# Mutating a nanobody against GDP-mannose pyrophosphatase

The target was a bacterial GDP-mannose pyrophosphatase.

Target sequence: MSDPLAETMLSTETVFNGRLLHVNRDTVRLPNGHETGREYIVHPGAVLVIPVLDDGRLVFERQFRYPLGKSFIELPAGKIDPKEDPLVTGQRELLEETGYTAREWQAVTQLHPCIGYSNEVIHVYLARGLQAGDHRRDEDETLEVFTLSLEEAMQKVMKGEITDAKTVIALFWADKLLQA

Starting nanobody, numbered sequentially along the chain: QVQLQESGGGLVQAGGSLRLSCAASGRTLFLQIMGWFRKAPGKEREFVAAILWFNGKIYYADSVKGRFAFSRDNAKNTVYLQMNSLKPEDTAVYYCVADDWIRPGIDDPSNYAYWGQGTQVTVSS

Computed backbone of the complex, before any changes:
Amino acid sequence: MSDPLAETMLSTETVFNGRLLHVNRDTVRLPNGHETGREYIVHPGAVLVIPVLDDGRLVFERQFRYPLGKSFIELPAGKIDPKEDPLVTGQRELLEETGYTAREWQAVTQLHPCIGYSNEVIHVYLARGLQAGDHRRDEDETLEVFTLSLEEAMQKVMKGEITDAKTVIALFWADKLLQA
Amino acid sequence: QVQLQESGGGLVQAGGSLRLSCAASGRTLFLQIMGWFRKAPGKEREFVAAILWFNGKIYYADSVKGRFAFSRDNAKNTVYLQMNSLKPEDTAVYYCVADDWIRPGIDDPSNYAYWGQGTQVTVSS
Repeated sequence: MSDPLAETMLSTETVFNGRLLHVNRDTVRLPNGHETGREYIVHPGAVLVIPVLDDGRLVFERQFRYPLGKSFIELPAGKIDPKEDPLVTGQRELLEETGYTAREWQAVTQLHPCIGYSNEVIHVYLARGLQAGDHRRDEDETLEVFTLSLEEAMQKVMKGEITDAKTVIALFWADKLLQA
Repeated sequence: QVQLQESGGGLVQAGGSLRLSCAASGRTLFLQIMGWFRKAPGKEREFVAAILWFNGKIYYADSVKGRFAFSRDNAKNTVYLQMNSLKPEDTAVYYCVADDWIRPGIDDPSNYAYWGQGTQVTVSS
């Protein structure tokens, strides 16, 4: 039958609708019959790409993240546009952010970055057969694009120099998939 | 790494139906595409149909579109090809195929690393 832990939505209200954040507050009924509030962020979903060069190095970005006031090392990622297939999102975001296209794609996993307060799903892809694209990276002038070997990246994870959750998770997946 | 086992072939009258199945086993976690090719005597291998695993999108060769229906059972790593309105020209050995990568050229047999042993479909006039 249904999940015995399921909560039933009784009502929903949009309490904030900004350019980035879309926040709802629901009244729900718990399995024990009690009612309570659930606040959460409605998110369109995102794609993260693990771009692997022919020599085995991975393509990364350095980006300033305003809420934390510092720059982070990240794998390329971006939001899914309305009605966009996640694979198409991955191809588009890789090109827009790094200037690369890729010939081969593999869906690796899906992950949920913040299940306590968001419905965001991040689709993780591995991409190979990278080629420099024709597009300029005008909108990426606030991004630094660089490469690390997988070993170098994993060392940075172990030393706390890479702490972005989606990037760390993806790197552990890459370490398992690319060891051969 | 990945083994593919076809079943469901046989002899059928023109206008009849058959259902092929293909079960994948082994290291199947990262399969991205499964599909079917066929080879008739004296002809090259011909693309029949394929499904992208992650989103379920299905592609058909023009020669079978509208007559064949591709489906899958994710829990069993199995795909099915329902073949309706069969014609003598559908007679061939049908091969289940799969690959760990999505590449341009879905109808190119060289893009598929894994091949089943094939199942014979014979359509009598």

All structures and effects on binding described here were computed rather than measured.

1. The first candidate carried F30N in CDR1, where the nanobody's F30 had packed against target Q106, W173 and L177. The mutation was expected to hurt binding. No reliable pose emerged, perhaps because the starting design depended on this hydrophobic contact.

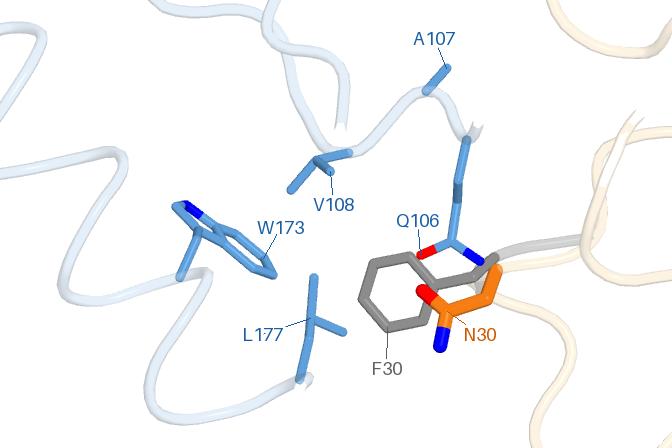
F30N overlaid on the earlier pose near target Q106, W173 and L177, with the old side chain gray, the new one orange and target residues blue. These views use one predicted model apiece and draw its polar contacts as dashes; the discussion ignores those that don't recur across predictions.

2. This candidate combined F54L, D100W and I102V. F54 in CDR2 had rested on target L87, while in CDR3 the backbones of D100 and I102 had hydrogen-bonded to target Q106 and W105. Together the mutations were expected to hurt. The nanobody could not be placed confidently, leaving the cause unresolved.

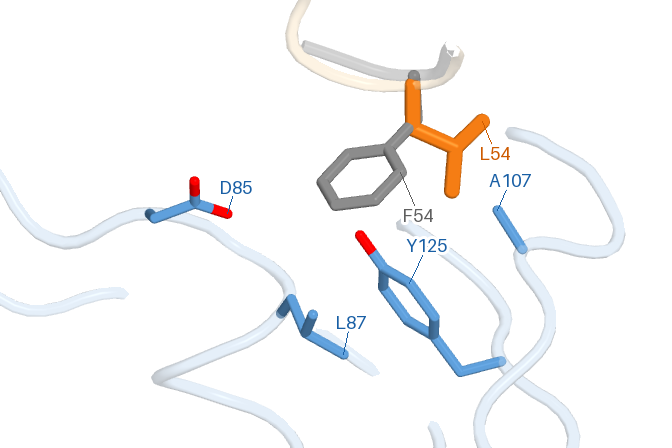
F54L overlaid on the earlier pose near target D85, L87 and A107.

3. Next came I58T, W101F and I102M. I58 had no consistent contact, I102 paired with the backbone of target W105, and W101 lay against target E104, W105, Q106, L126 and R128. This set was expected to hurt, and its pose was uncertain. Phenylalanine may have covered that broad strand surface less well than tryptophan.

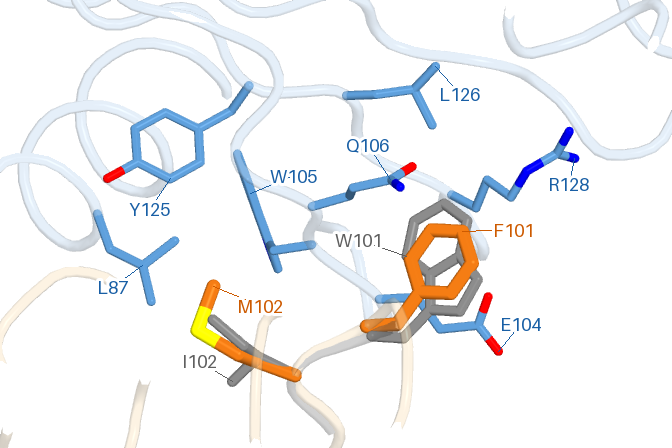
W101F and I102M with target E104, W105, Q106, L126 and R128.

4. D100Y replaced an aspartate whose backbone bonded to target Q106. It was expected to help, and the candidate became the best design so far. Y100 kept that bond, while the nanobody's F30 lost contact with target Q106 and its F54 with target L87. These contacts did not explain the gain.

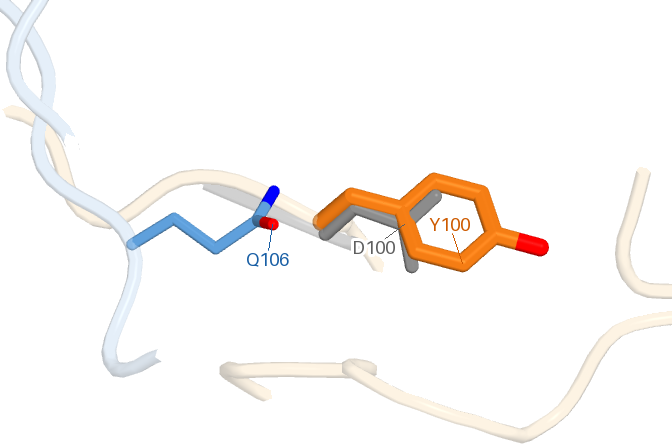
D100Y beside target Q106.

5. I33A and N55D were joined by the reversion Y100D. I33 had no steady contact, N55 grazed target D85, and Y100 bonded to target Q106. The combination was expected to hurt. The backbone bond survived, but D55 put a negative charge near target D85, and the nanobody's F54 left target A107. Giving up the tyrosine probably contributed, and repulsion may have added to the cost.

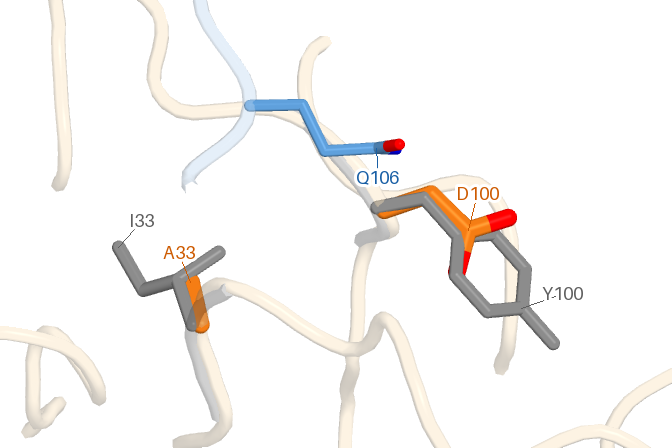
Y100D and I33A with target Q106.

6. Q32E, N55D and W101F were tried together. Q32 in CDR1 had packed on target Q106 and A107 and hydrogen-bonded to the A107 backbone. N55 lay at the edge of target D85, and W101 covered its strand patch. The candidate was expected to hurt binding greatly and had no dependable pose. Glutamate lacks glutamine's side-chain hydrogen-bond donor, a possible cause alongside the smaller ring at position 101.

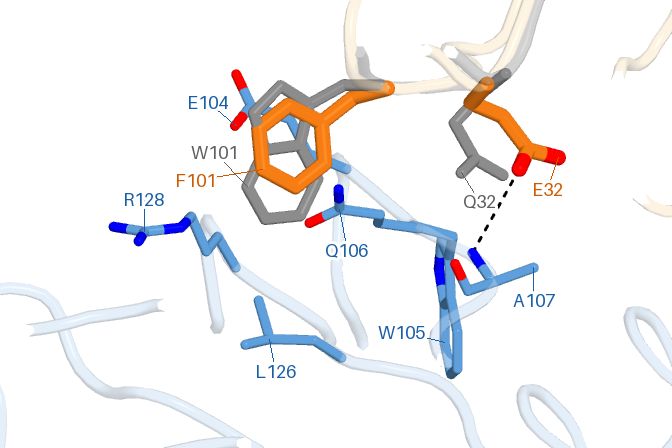
W101F and Q32E with target E104, W105, Q106 and A107.

7. Another candidate carried F30W, Y100T and I102W. F30 now touched target V108, W173 and L177, Y100 bonded to target Q106, and I102 contacted target L87 and W105. These mutations were expected to hurt badly. Crowding by two tryptophans was plausible, as was a cost from losing tyrosine, but no trustworthy pose was available to check.

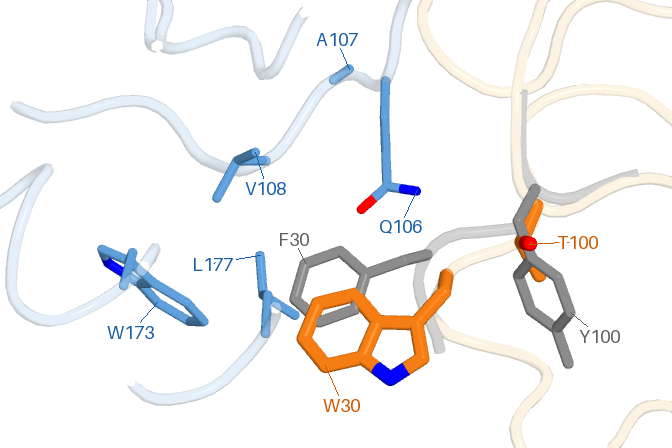
F30W and Y100T overlaid on the earlier pose near target Q106, V108, W173 and L177.

8. F30N and N55D returned alongside L52R in CDR2. F30 had packed on target V108, W173 and L177, N55 skimmed target D85, and L52 made no regular contact. The trio was expected to help and was carried forward. R52 formed a salt bridge with target D85 and packed on target L87. The nanobody's K57 also bridged to D85, and its F54 gained target T109 and Q110. These additions may have outweighed N30's lack of contact and D55's like charge near D85, though no mutation's share was isolated.

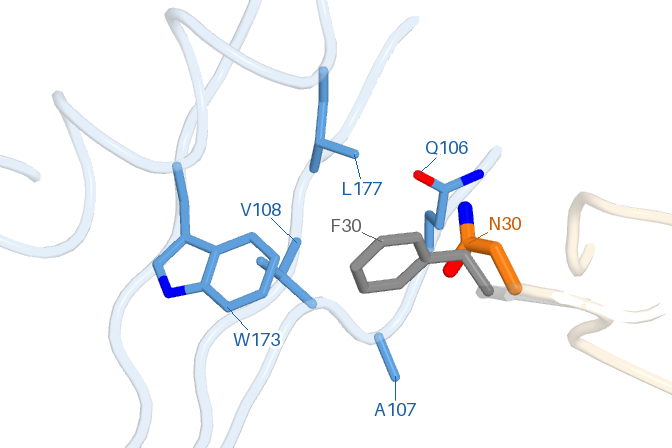
F30N near target V108, W173 and L177.

9. R52L, F54S and Y100K altered the residues that engaged target D85 and L87, target A107, T109 and Q110, and target Q106, respectively. They were expected to hurt. L52 made no steady contact and S54 only brushed target A107, while K100 kept the backbone bond. D55's repulsion disappeared too, but apparently this could not offset the lost salt bridge and aromatic packing.

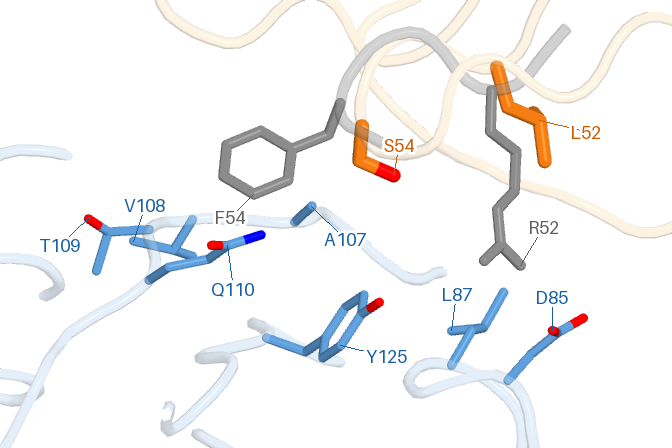
F54S and R52L with target D85, L87, A107, T109 and Q110.

10. Y100W alone enlarged the ring of the residue whose backbone bonded to target Q106. The swap was expected to hurt. That bond remained, so the contacts left the preference for tyrosine unexplained.

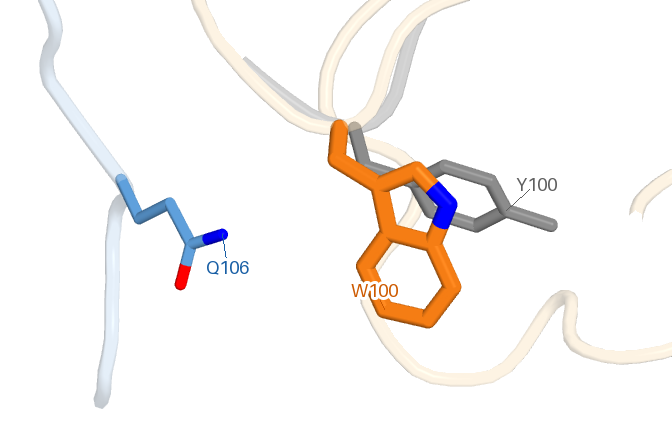
Y100W beside target Q106.

11. F54N, Y100L and W101I replaced three aromatic residues. F54 had lain on target A107, T109 and Q110, Y100 bonded to target Q106, and W101 spanned its strand patch. The set was expected to hurt severely. N54 kept only target A107, L100 scarcely reached target Q106, and I101 held only target E104. The nanobody's R52 also left target L87. The smaller side chains probably covered too little of the target.

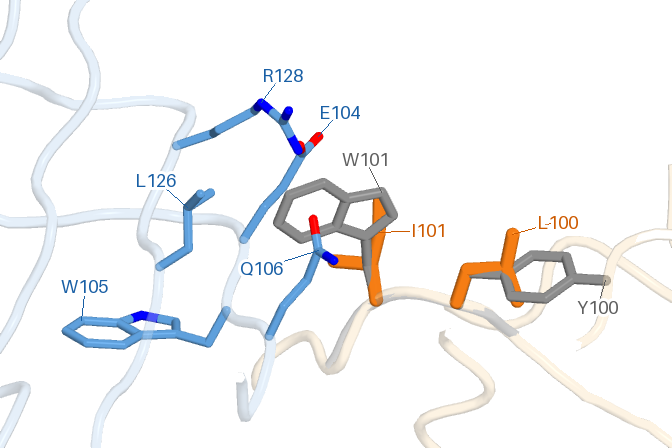
W101I and Y100L with target E104, W105, Q106, L126 and R128.

12. Q32T accompanied W101F and I102M. Q32 had contacted target Q106 and A107, W101 the strand patch, and I102 target L87 and W105. This candidate was expected to hurt greatly, and no convincing pose was found. Threonine may have been too short to reach the target's A107 backbone, and W101F had again appeared in a poorer design.

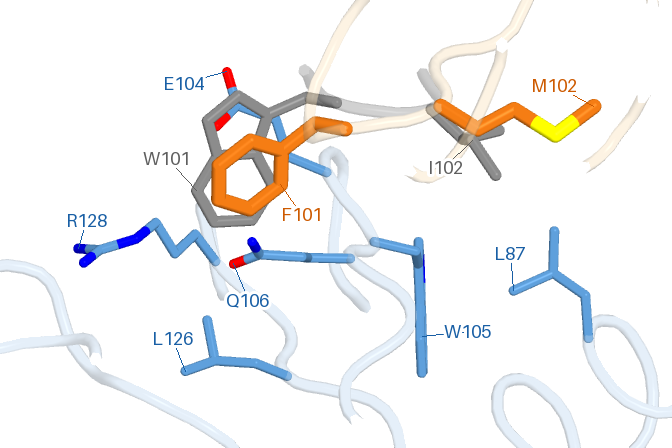
W101F and I102M with target L87, E104, W105, Q106 and L126.

13. W53L, P104I and A113D came next. Of the old residues, only P104 in CDR3 had a steady contact, packing on target R103. The mutations were expected to help, giving a new best design so far. I104 kept that packing and added a backbone hydrogen bond to the same residue, although the nanobody's own R103 now lay near this positive target residue. Unlike proline, isoleucine has a backbone NH, which may have extended the pairing along the target strand. L53 and D113 made no steady contact, but indirect effects remained possible.

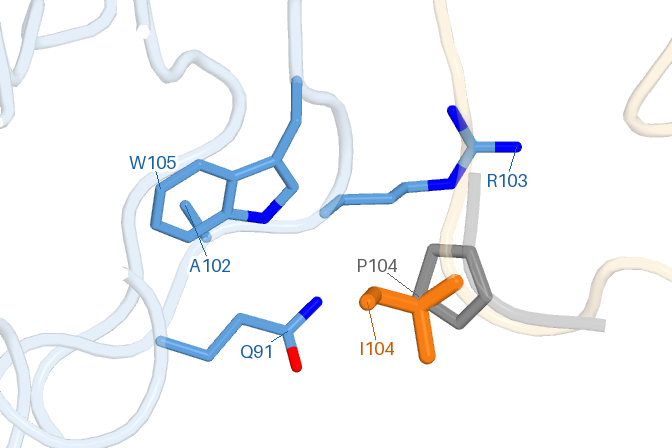
P104I with target A102, R103 and W105.

14. This candidate combined N30A, Y100Q and R103F. N30 had grazed target L177, and Y100 bonded to target Q106. The nanobody's R103 packed and formed a salt bridge with target E104, despite lying near target R103. The changes were expected to hurt substantially. The pose was unreliable, with loss of the salt bridge and the tyrosine both possible causes.

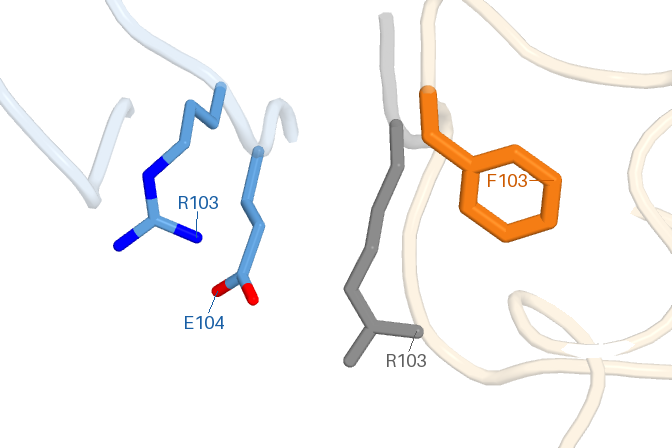
R103F with target R103 and E104.

15. I102V shortened a residue that paired with the backbone of target W105. It was expected to make little difference, and the best design so far kept isoleucine. V102 preserved the hydrogen bond, suggesting that the extra carbon added little here.

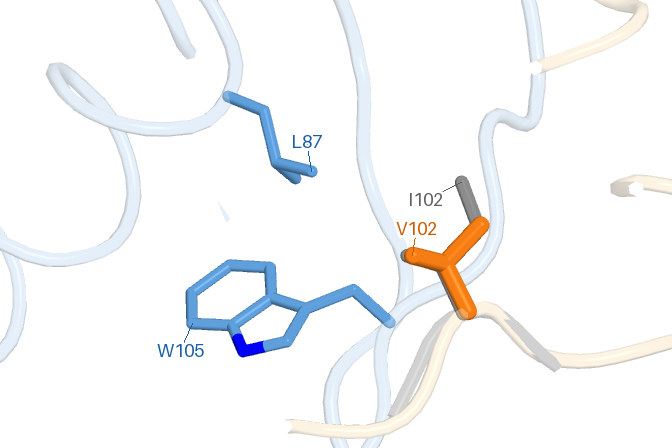
I102V with target L87 and W105.

16. Q32Y, I102V and R103W changed the residues that contacted target Q106 and A107, target W105, and target E104, respectively. Together they were expected to hurt greatly, and no confident placement resulted. Since valine alone had been neutral, suspicion fell on the two bulky rings, which replaced a hydrogen-bonding amide and a salt-bridging arginine.

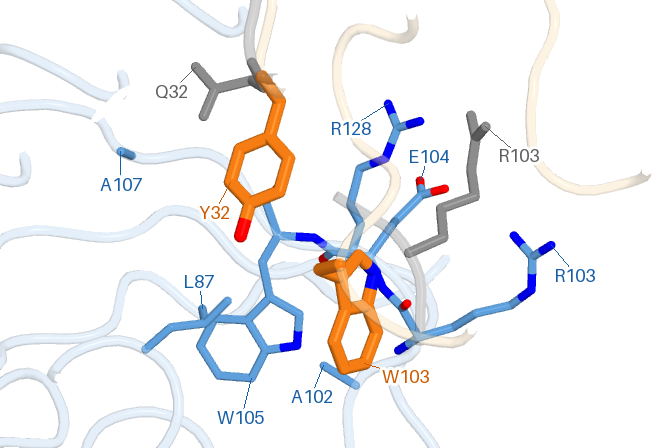
R103W and Q32Y overlaid on the earlier pose near target R103, E104 and A107.

The best design overall was candidate 13, carrying F30N, L52R, W53L, N55D, D100Y, P104I and A113D. It was predicted to bind far better than the starting nanobody, with moderate confidence in the modelled interface.

Final sequence: QVQLQESGGGLVQAGGSLRLSCAASGRTLNLQIMGWFRKAPGKEREFVAAIRLFDGKIYYADSVKGRFAFSRDNAKNTVYLQMNSLKPEDTAVYYCVADYWIRIGIDDPSNYDYWGQGTQVTVSS

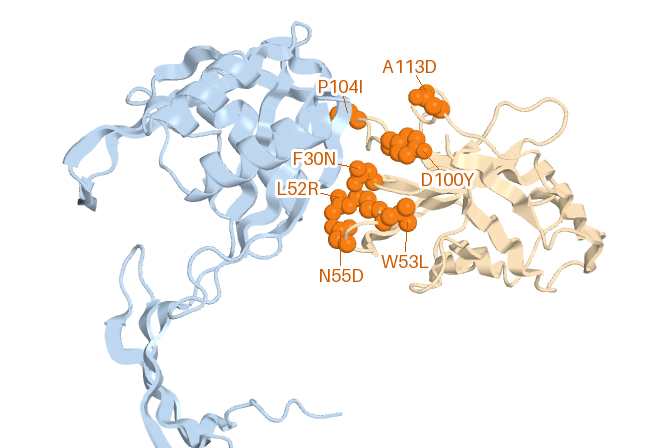
The final complex, with the target pale blue, the nanobody pale orange and side chains that differ from the start as orange spheres.

The predictions favored a binder that followed the target strand from R103 to Q110. Nanobody positions 100, 102 and 104 bonded to it through their backbones. Tyrosine was preferred at 100, isoleucine or valine served at 102, and a residue with a backbone NH appeared useful at 104. The nanobody's W101 supplied a broad ring over target E104 to Q106, L126 and R128, and its F54 covered target A107 and Q110. Its Q32 and N111 hydrogen-bonded to target A107 and R103, respectively. Positive side chains suited the target's acidic spots, with nanobody R52 and K57 at D85 and nanobody R103 at E104.

The predictions argued against aspartate or tryptophan at nanobody position 100. They also disfavored shrinking F54 or W101 and replacing Q32, R52 or R103, although those mutations were only tried in groups. F30 appeared dispensable only in a design with the new CDR2 contacts, and D55's like charge near target D85 was tolerated without evidence that it helped.